# A two-helix minibinder on a Helicobacter DapH/DapD/GlmU-related protein

The surface this binder covers is a row of short strands and their connecting loops on a DapH/DapD/GlmU-related protein from Helicobacter. Phenylalanines and leucines lie exposed across it, with asparagines and charged side chains around the margins.

Target sequence: MGENVFIFENVVLQPFVKIGDNVSILPASIVCHDSYIGDHCFVASGVCINGFVEVRSNCFLGAGSIIKNGVCLGEKSLIGAGCCILKDTNTGSVYRSSDAIRLSKNSWDINL

Starting binder: GSDDLIDLYEEMLPDMKEFIKLFKKRVKKKKKKGKDPKKEVKRFKKNLKSVMDMVLWAFKKIKKEMNQ

Modelled complex:
């Protein structure tokens, strides 16, 4: 584990995780096995970094985002809240999740 | 587009505010236990600067697009 790392409550770090310098990991995030978090990364609350993920330096991972197993996040990637990243990102990439879709019926109008 | 960048910036700010709030709670707990928080505050300020630099980068991009 590098220098100046803040790990908050209920963070899970699985085996063989490596963390660089100046990293913050907010509550309830999980960093799965064999993953790497580069220098100056910010991992917000409830983030799921799956196995064999490489997060390169200066990445921002928004709350509730999910990084698929084996993905590499290029340097300075900005991952918005709730994003599900399925493929490698380029340096400086920016991602934003879609809003939920509100259906026209109310829950009490749906026949089960 | 510029609307997407503004929206992302607005999403980044709450996460940064949560980081500050969580750290303030740690400082309070440390003081209640009679411990000196100075070293931890110094370390926090370094990490906060990294987060602020990312937010500032997004803001500069928005400002540049609005001036074009």
């Amino acid at each position: 584990m590098g220098e100046n790392v803040f790990i908050f409550e209920n963070v899970v770090l699985q085996p063989f995780v490596k963390i660089g310098d100046n990293v913050s990991i907010l509550p309830a995030s999980i960093v799965c096995h064999d993953s790497y978090i580069g220098d100056h990364c910010f991992v917000a609350s409830g983030v799921c970094i799956n196995g064999f993920v490489e997060v390169r330096s200066n990445c921002f991972l928004g709350a509730g985002s999910i990084i698929k197993n084996g993905v590499c996040l290029g340097e300075k990637s900005l991952i918005g809240a709730g994003c599900c990243i399925l493929k490698d990102t380029n340096t400086g990439s920016v991602y934003r999740s879609s809003d939920a879709i509100r259906l026209s019926k109310n829950s009490w109008d749906i026949n089960l | 587009g510029s609307d997407d960048l503004i929206d992302l910036y607005e999403e980044m700010l709450p996460d940064m505010k949560e980081f500050i709030k969580l750290f303030k709670k740690r400082v309070k707990k440390k003081k209640k236990k009679g411990k000196d928080p100075k070293k931890e505050v110094k370390r926090f300020k370094k990490n906060l600067k990294s987060v602020m630099d990312m937010v500032l980068w997004a803001f500069k991009k928005i400002k540049k697009e609005m001036n074009q």

The binder has 68 residues and touches the target with two helices. Helix 1 runs from the target's Arg96, past Phe60 and Phe42, to Phe8. Helix 2 returns from the target's Phe6 and Asn4, past Asn22, to Leu78.

All structures and outcomes here come from a computational model, so they are plausible predictions that no experiment has checked. Each mutant is built on the best design so far, the incumbent, and compared with it. Mutations always refer to the binder.

## Helix 2 along the asparagines

The mutant combining D4N, N47T and M54L scores far below the starting design. The binder's Asn47 hydrogen-bonds to the target's Asn4, Ser24 and Val23 backbone, whereas the shorter threonine bonds only to Asn22. Leu54 leaves methionine's place on the target's Asn58, Cys59 and Phe60 for Lys76 and Leu78. Position 4 makes little contact either way, so the helix 2 changes are the likelier causes.

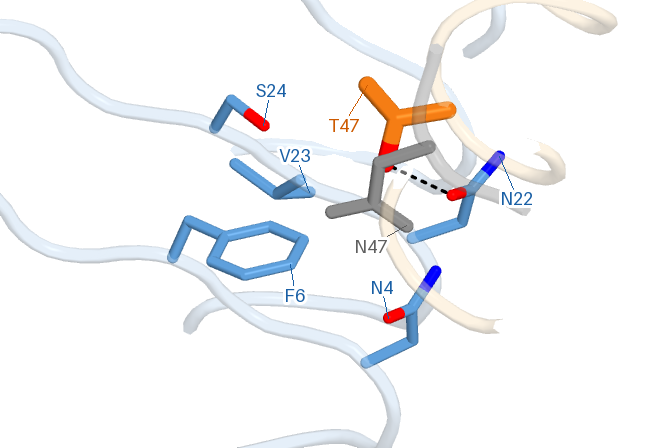
N47T, with the old side chain in gray, the new one in orange, and target residues including Asn4, Asn22 and Ser24 in blue. In every panel, a dashed line is a polar contact in that particular model; only those that persist from model to model count as bonds in the text.

With E40S and R43Q, the modelled interface deteriorates. Glu40 rests against the target's Phe6, which the small serine hardly reaches. Gln43 keeps arginine's packing on the target's Asn4 and Phe6 and a hydrogen bond to Asn4, but the bond from its own backbone is lost. Either change could be responsible, and the starting design stays.

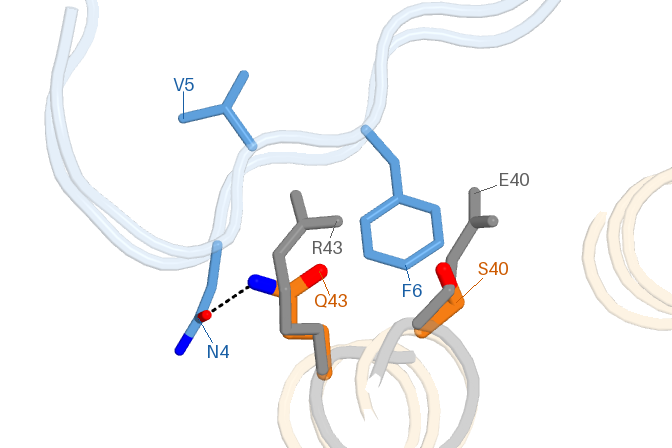
R43Q and E40S beside the target's Asn4, Val5 and Phe6.

S50I is predicted to boost binding. Serine's hydrogen bond to the target's His40 gives way to isoleucine packing against both His40 and Asn22, while the binder's Asn47 loses its bond to the target's Val23 backbone. Even polar side chains offer faces to pack on, and covering them seems worth more here than those bonds. This mutant becomes the incumbent.

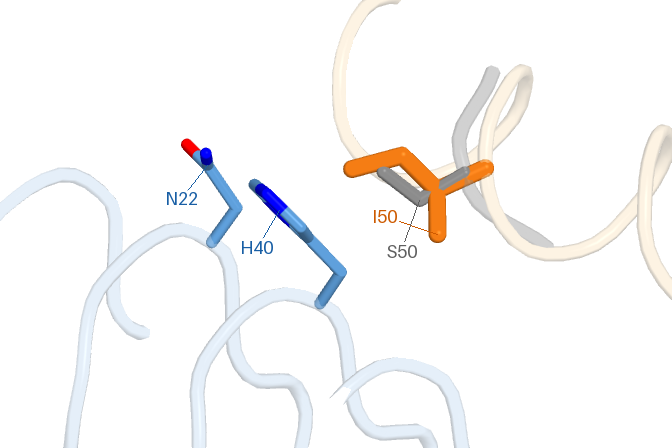
S50I with the target's Asn22 and His40.

## The aromatic face

Together, E11Q, F19N and M54V make the design far less likely to bind, by the model. The binder's Phe19 spans the target's Phe8, Ser24, Leu26 and Phe42, but asparagine reaches only Leu26 and Phe42. Val54 keeps the target's Asn58 and loses Phe42, Cys59 and Phe60. Gln11 trades a hydrogen bond to the target's Ala81 backbone for bonds to Ser97 and packing on Arg96. Reduced cover of the aromatic rings is a plausible cause, though no mutation is isolated.

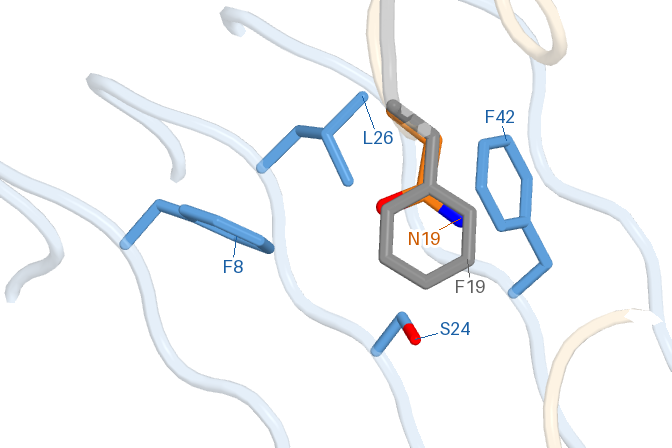
F19N with the target's Phe8, Ser24, Leu26 and Phe42.

A mutant carrying L22W, K46L and M54T is inferior by the score. Trp22 retains leucine's contacts with the target's Phe8 and Pro27, exchanging Leu26 for Glu9. Leu46 only grazes the target's Asn22, where lysine had packed, and Thr54 gives up methionine's contacts around Phe60. The binder's Val55 picks up that ring, apparently without making up for the losses.

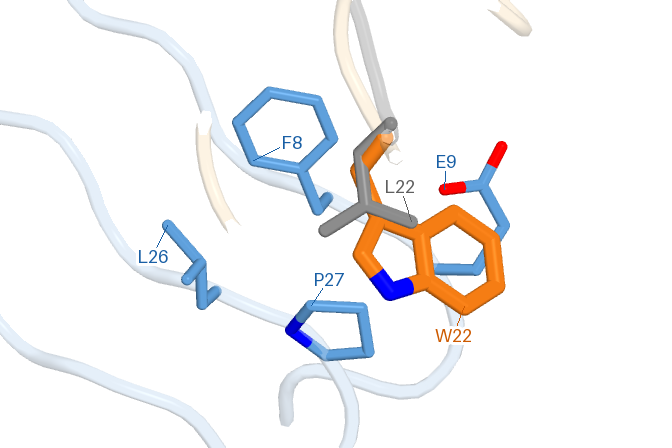
L22W with the target's Phe8, Glu9, Leu26 and Pro27.

K46E with M54P is predicted to diminish binding sharply. Glu46 loses the contact with the target's Asn22, and Pro54 merely brushes Leu78. Proline also lacks the backbone NH that a helix needs, so it may distort helix 2. Leucine, valine, threonine and proline have all lost contact with the target's Phe60, which suggests that methionine's long, flexible chain suits this spot. The S50I design remains the incumbent.

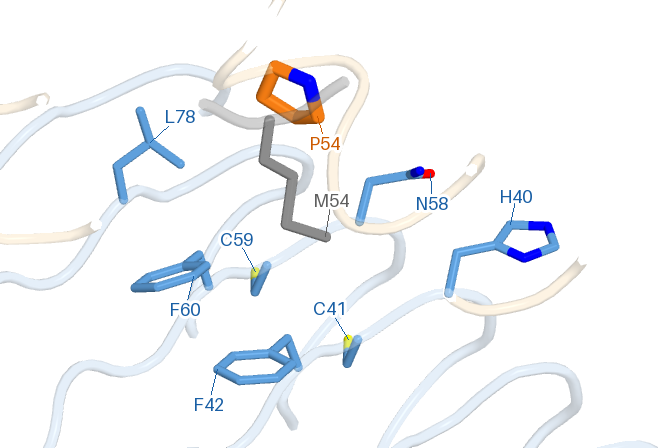
M54P with target residues including Phe42, Asn58, Cys59, Phe60 and Leu78.

## The edges near Glu9 and Arg96

K29R scores level with the incumbent and is not kept. Lys29 has no lasting target contact, while arginine forms a salt bridge with the target's Glu9. Ion pairs at an interface's edge compete with water, which may explain why this one brings no clear gain.

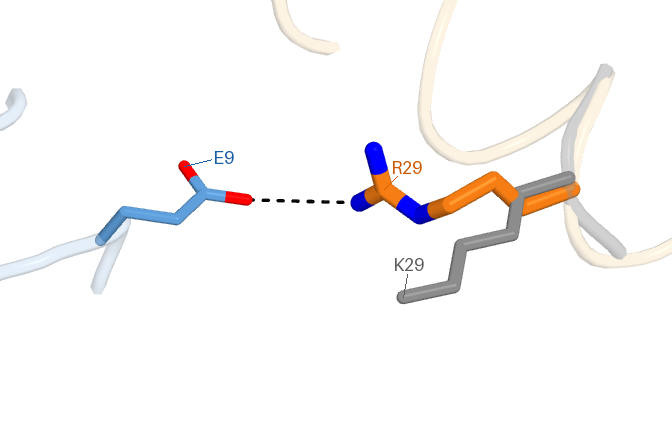
K29R and the target's Glu9.

D7P and L8Q leave the modelled interface about as good as before. Pro7 still lies against the target's Arg96, without aspartate's salt bridge. Gln8 keeps leucine's contact with the target's Val94 and swaps Leu78 for a hydrogen bond to the Gly80 backbone. This end of helix 1 appears tolerant, but neither mutation is carried forward.

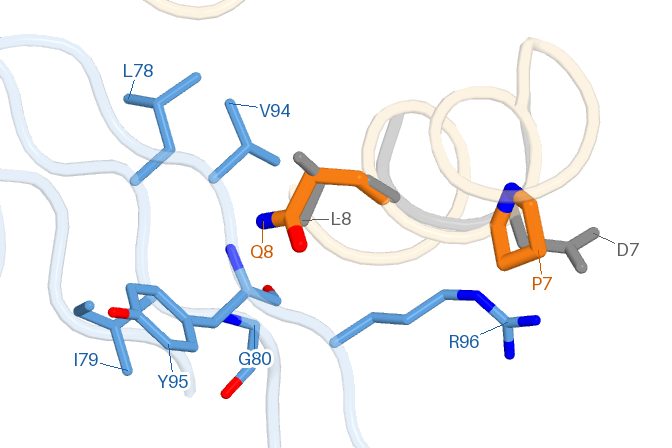
L8Q and D7P near the target's Leu78, Gly80, Val94 and Arg96.

K25R makes no real difference to the score and is dropped. The charge on helix 1 is preserved, and neither side chain holds a contact with the target.

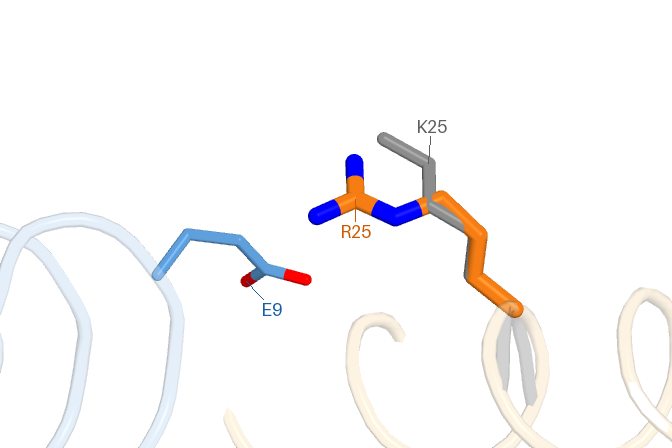
K25R and the target's Glu9.

The combination of D7L, E40L and A58V is superior by the score and becomes the incumbent. Leu7 packs against the target's Arg96 without the salt bridge, and Leu40 takes over from glutamate on Phe6. Position 58 only skims the target's Leu78, before and after. Leucine plausibly suits an aromatic ring better than a charged group does, and it favors helices, but the contacts do not reveal which mutation matters.

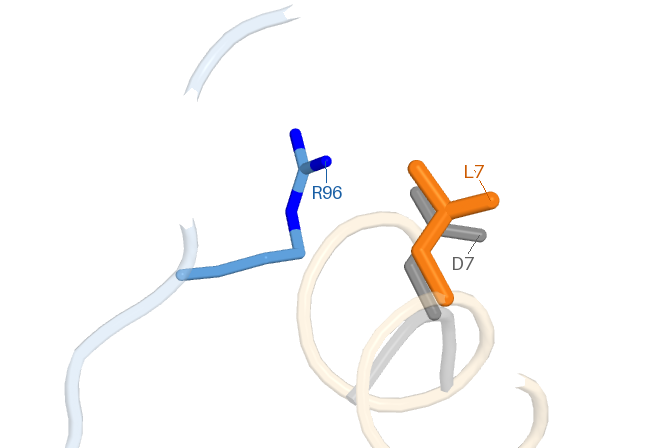
D7L against the target's Arg96.

P14A paired with K29R scores above the incumbent and replaces it. Arg29 again bridges to the target's Glu9, while position 14 stays out of contact. Elsewhere, the binder's Met12 gains packing on the target's Leu78, and the binder's Val51 on Phe60. Since K29R alone was neutral on an earlier incumbent, removing a proline from helix 1 may be what helps, although P14A is never tested by itself.

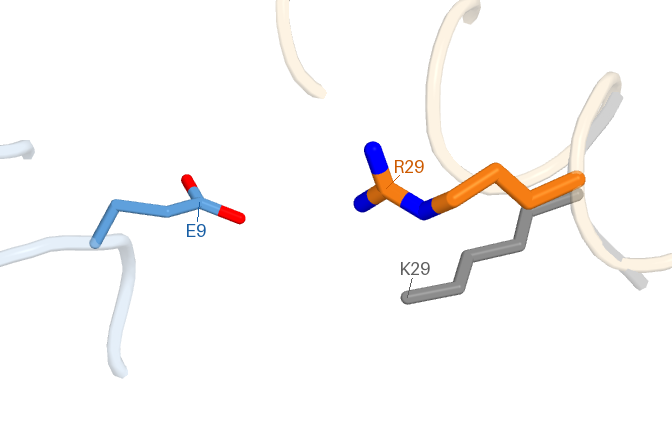
K29R and the target's Glu9.

## Positions off the contact surface

V41I leaves predicted binding essentially unchanged. This helix 2 position makes no steady contact with the target as valine or isoleucine, so the incumbent stands.

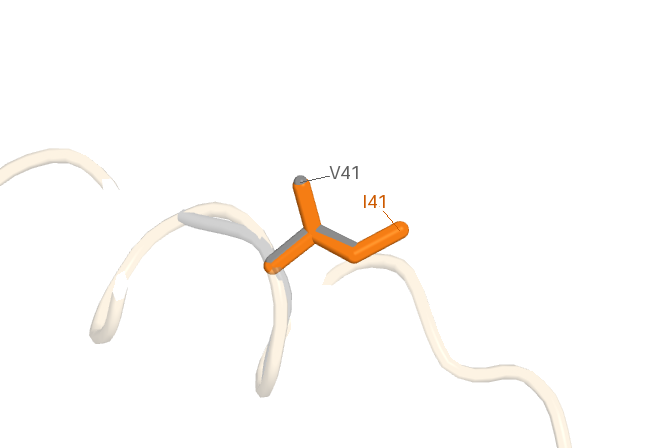
V41I, with no target residue close enough to draw.

With L13K, the design is about as likely to bind, by the model. Replacing a hydrophobic side chain with a charged one is a substantial change, but neither engages the target from this helix 1 position. Leucine is retained.

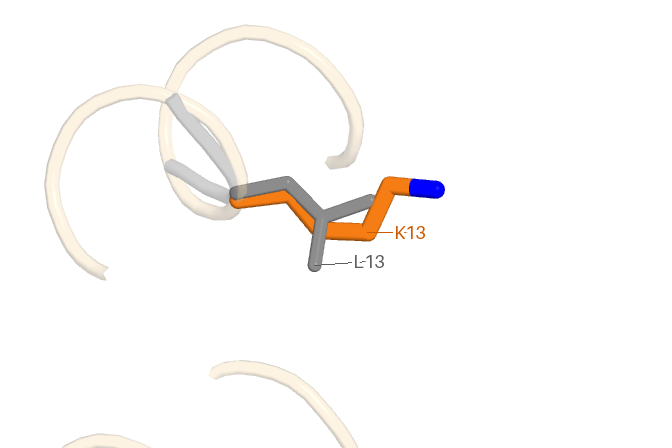
L13K, with no target residue near enough to show.

## The middle and flanks of the site

When L8I, D15H and R43A are combined, the modelled interface deteriorates severely. Position 8 touches the target only lightly with either side chain. His15 keeps aspartate's packing on the target's Phe42, Ala44 and Phe60 and its bond to the Ala63 backbone, adding packing on Ala63. Ala43 still touches the target's Asn4 and Phe6 but loses its hydrogen bonds to Asn4 and Val5.

The binder's Asn47 also loses a bond to the target's Asn4, and the binder's Glu11 loses its salt bridge with Arg96. These polar losses could explain the fall, as could histidine's bulk and loss of negative charge.

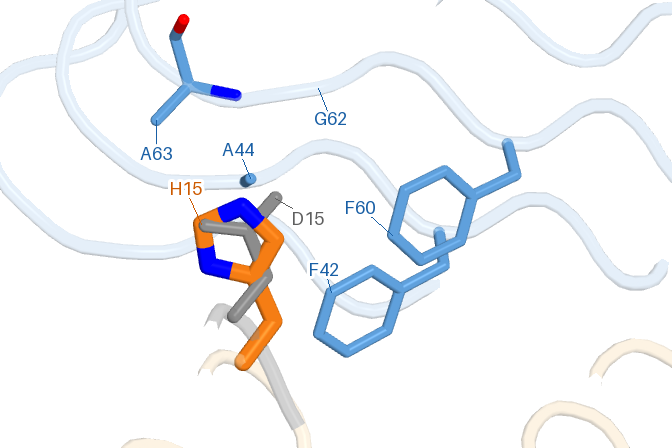
D15H among the target's Phe42, Ala44, Phe60, Gly62 and Ala63.

L22A scores on a par with the incumbent and is not adopted. Alanine keeps the target's Phe8 but loses Leu26 and Pro27, while the binder's Phe23 regains contact with the target's Phe6. Leucine's extra reach appears dispensable.

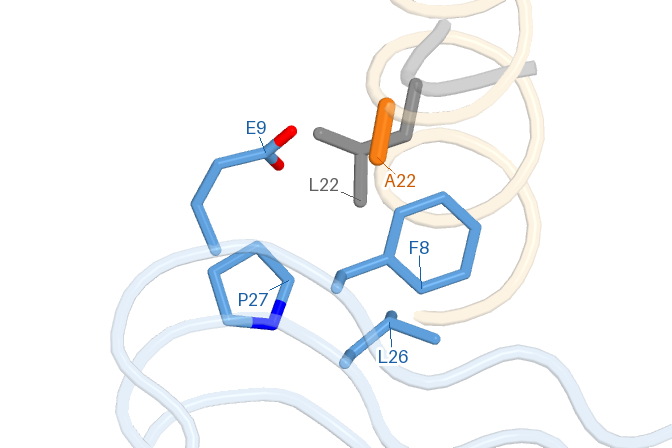
L22A with the target's Phe8, Leu26 and Pro27.

V41I with R43N is neither superior nor inferior by the score, so the incumbent holds. Ile41 again stays clear of the target. Asn43 loses arginine's other hydrogen bonds but keeps the packing on the target's Asn4 and Phe6, along with the bond from its own backbone to Asn4. That bond is missing with both glutamine and alanine, so it may matter more than the charge, though those mutants carry other changes.

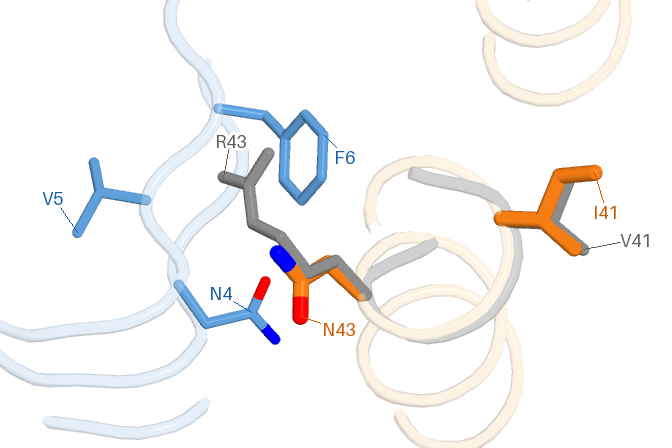
R43N and V41I, with the target's Asn4, Val5 and Phe6.

L22A, R43N and W57V together have little effect on predicted binding and are not kept. Ala22 and Asn43 make the same contacts as in the preceding mutants, and Val57 gives up tryptophan's packing on the target's Leu78. Shrinking these side chains at no clear cost suggests that their bulk is not central to the interface.

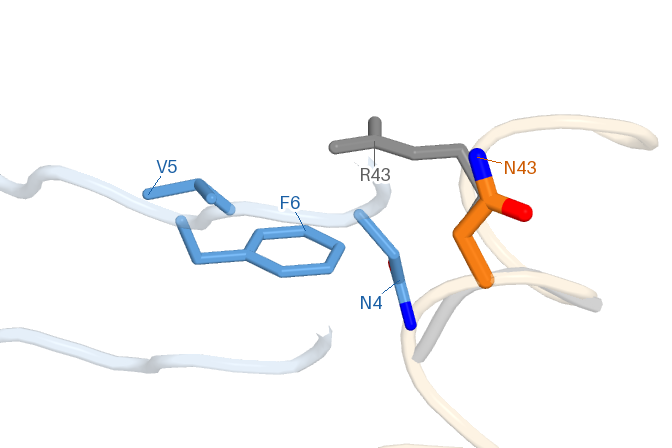
R43N beside the target's Asn4, Val5 and Phe6.

## The whole interface

The best design carries D7L, P14A, K29R, E40L, S50I and A58V. It scores far above the starting binder, and the model is confident in its interface.

Final binder: GSDDLILLYEEMLADMKEFIKLFKKRVKRKKKKGKDPKKLVKRFKKNLKIVMDMVLWVFKKIKKEMNQ

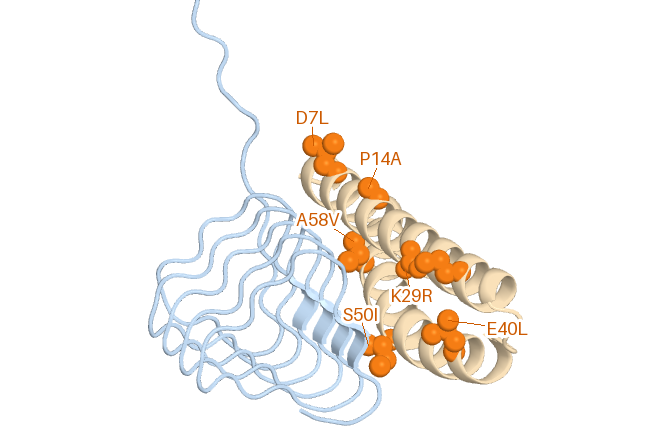
The final complex, with the target in pale blue, the binder in pale orange and side chains that differ from the start as orange spheres.

The predictions favor hydrophobic cover for this target's exposed rings: binder Phe19 over Phe8, Leu26 and Phe42, Met54 on Cys59 and Phe60, and Leu40 on Phe6. Isoleucine at binder position 50, against the target's Asn22 and His40, is the only gain traced to a single mutation.

They also favor keeping particular polar contacts: binder Asn47 with the target's Asn4 and Ser24, binder Arg43 or Asn43 with Asn4, binder Asp15 with the Ala63 backbone, and binder Glu11 with Ala81 and Arg96. The evidence for these comes from combined mutations. Binder positions 7, 13, 22, 25, 41 and 57 look more forgiving.

By the model, the changes to avoid are replacing the binder's Met54, putting small polar residues at its positions 19 or 40, weakening the hydrogen bonds around the target's Asn4, and probably placing proline mid-helix. An added salt bridge at the edge is not expected to improve binding by itself.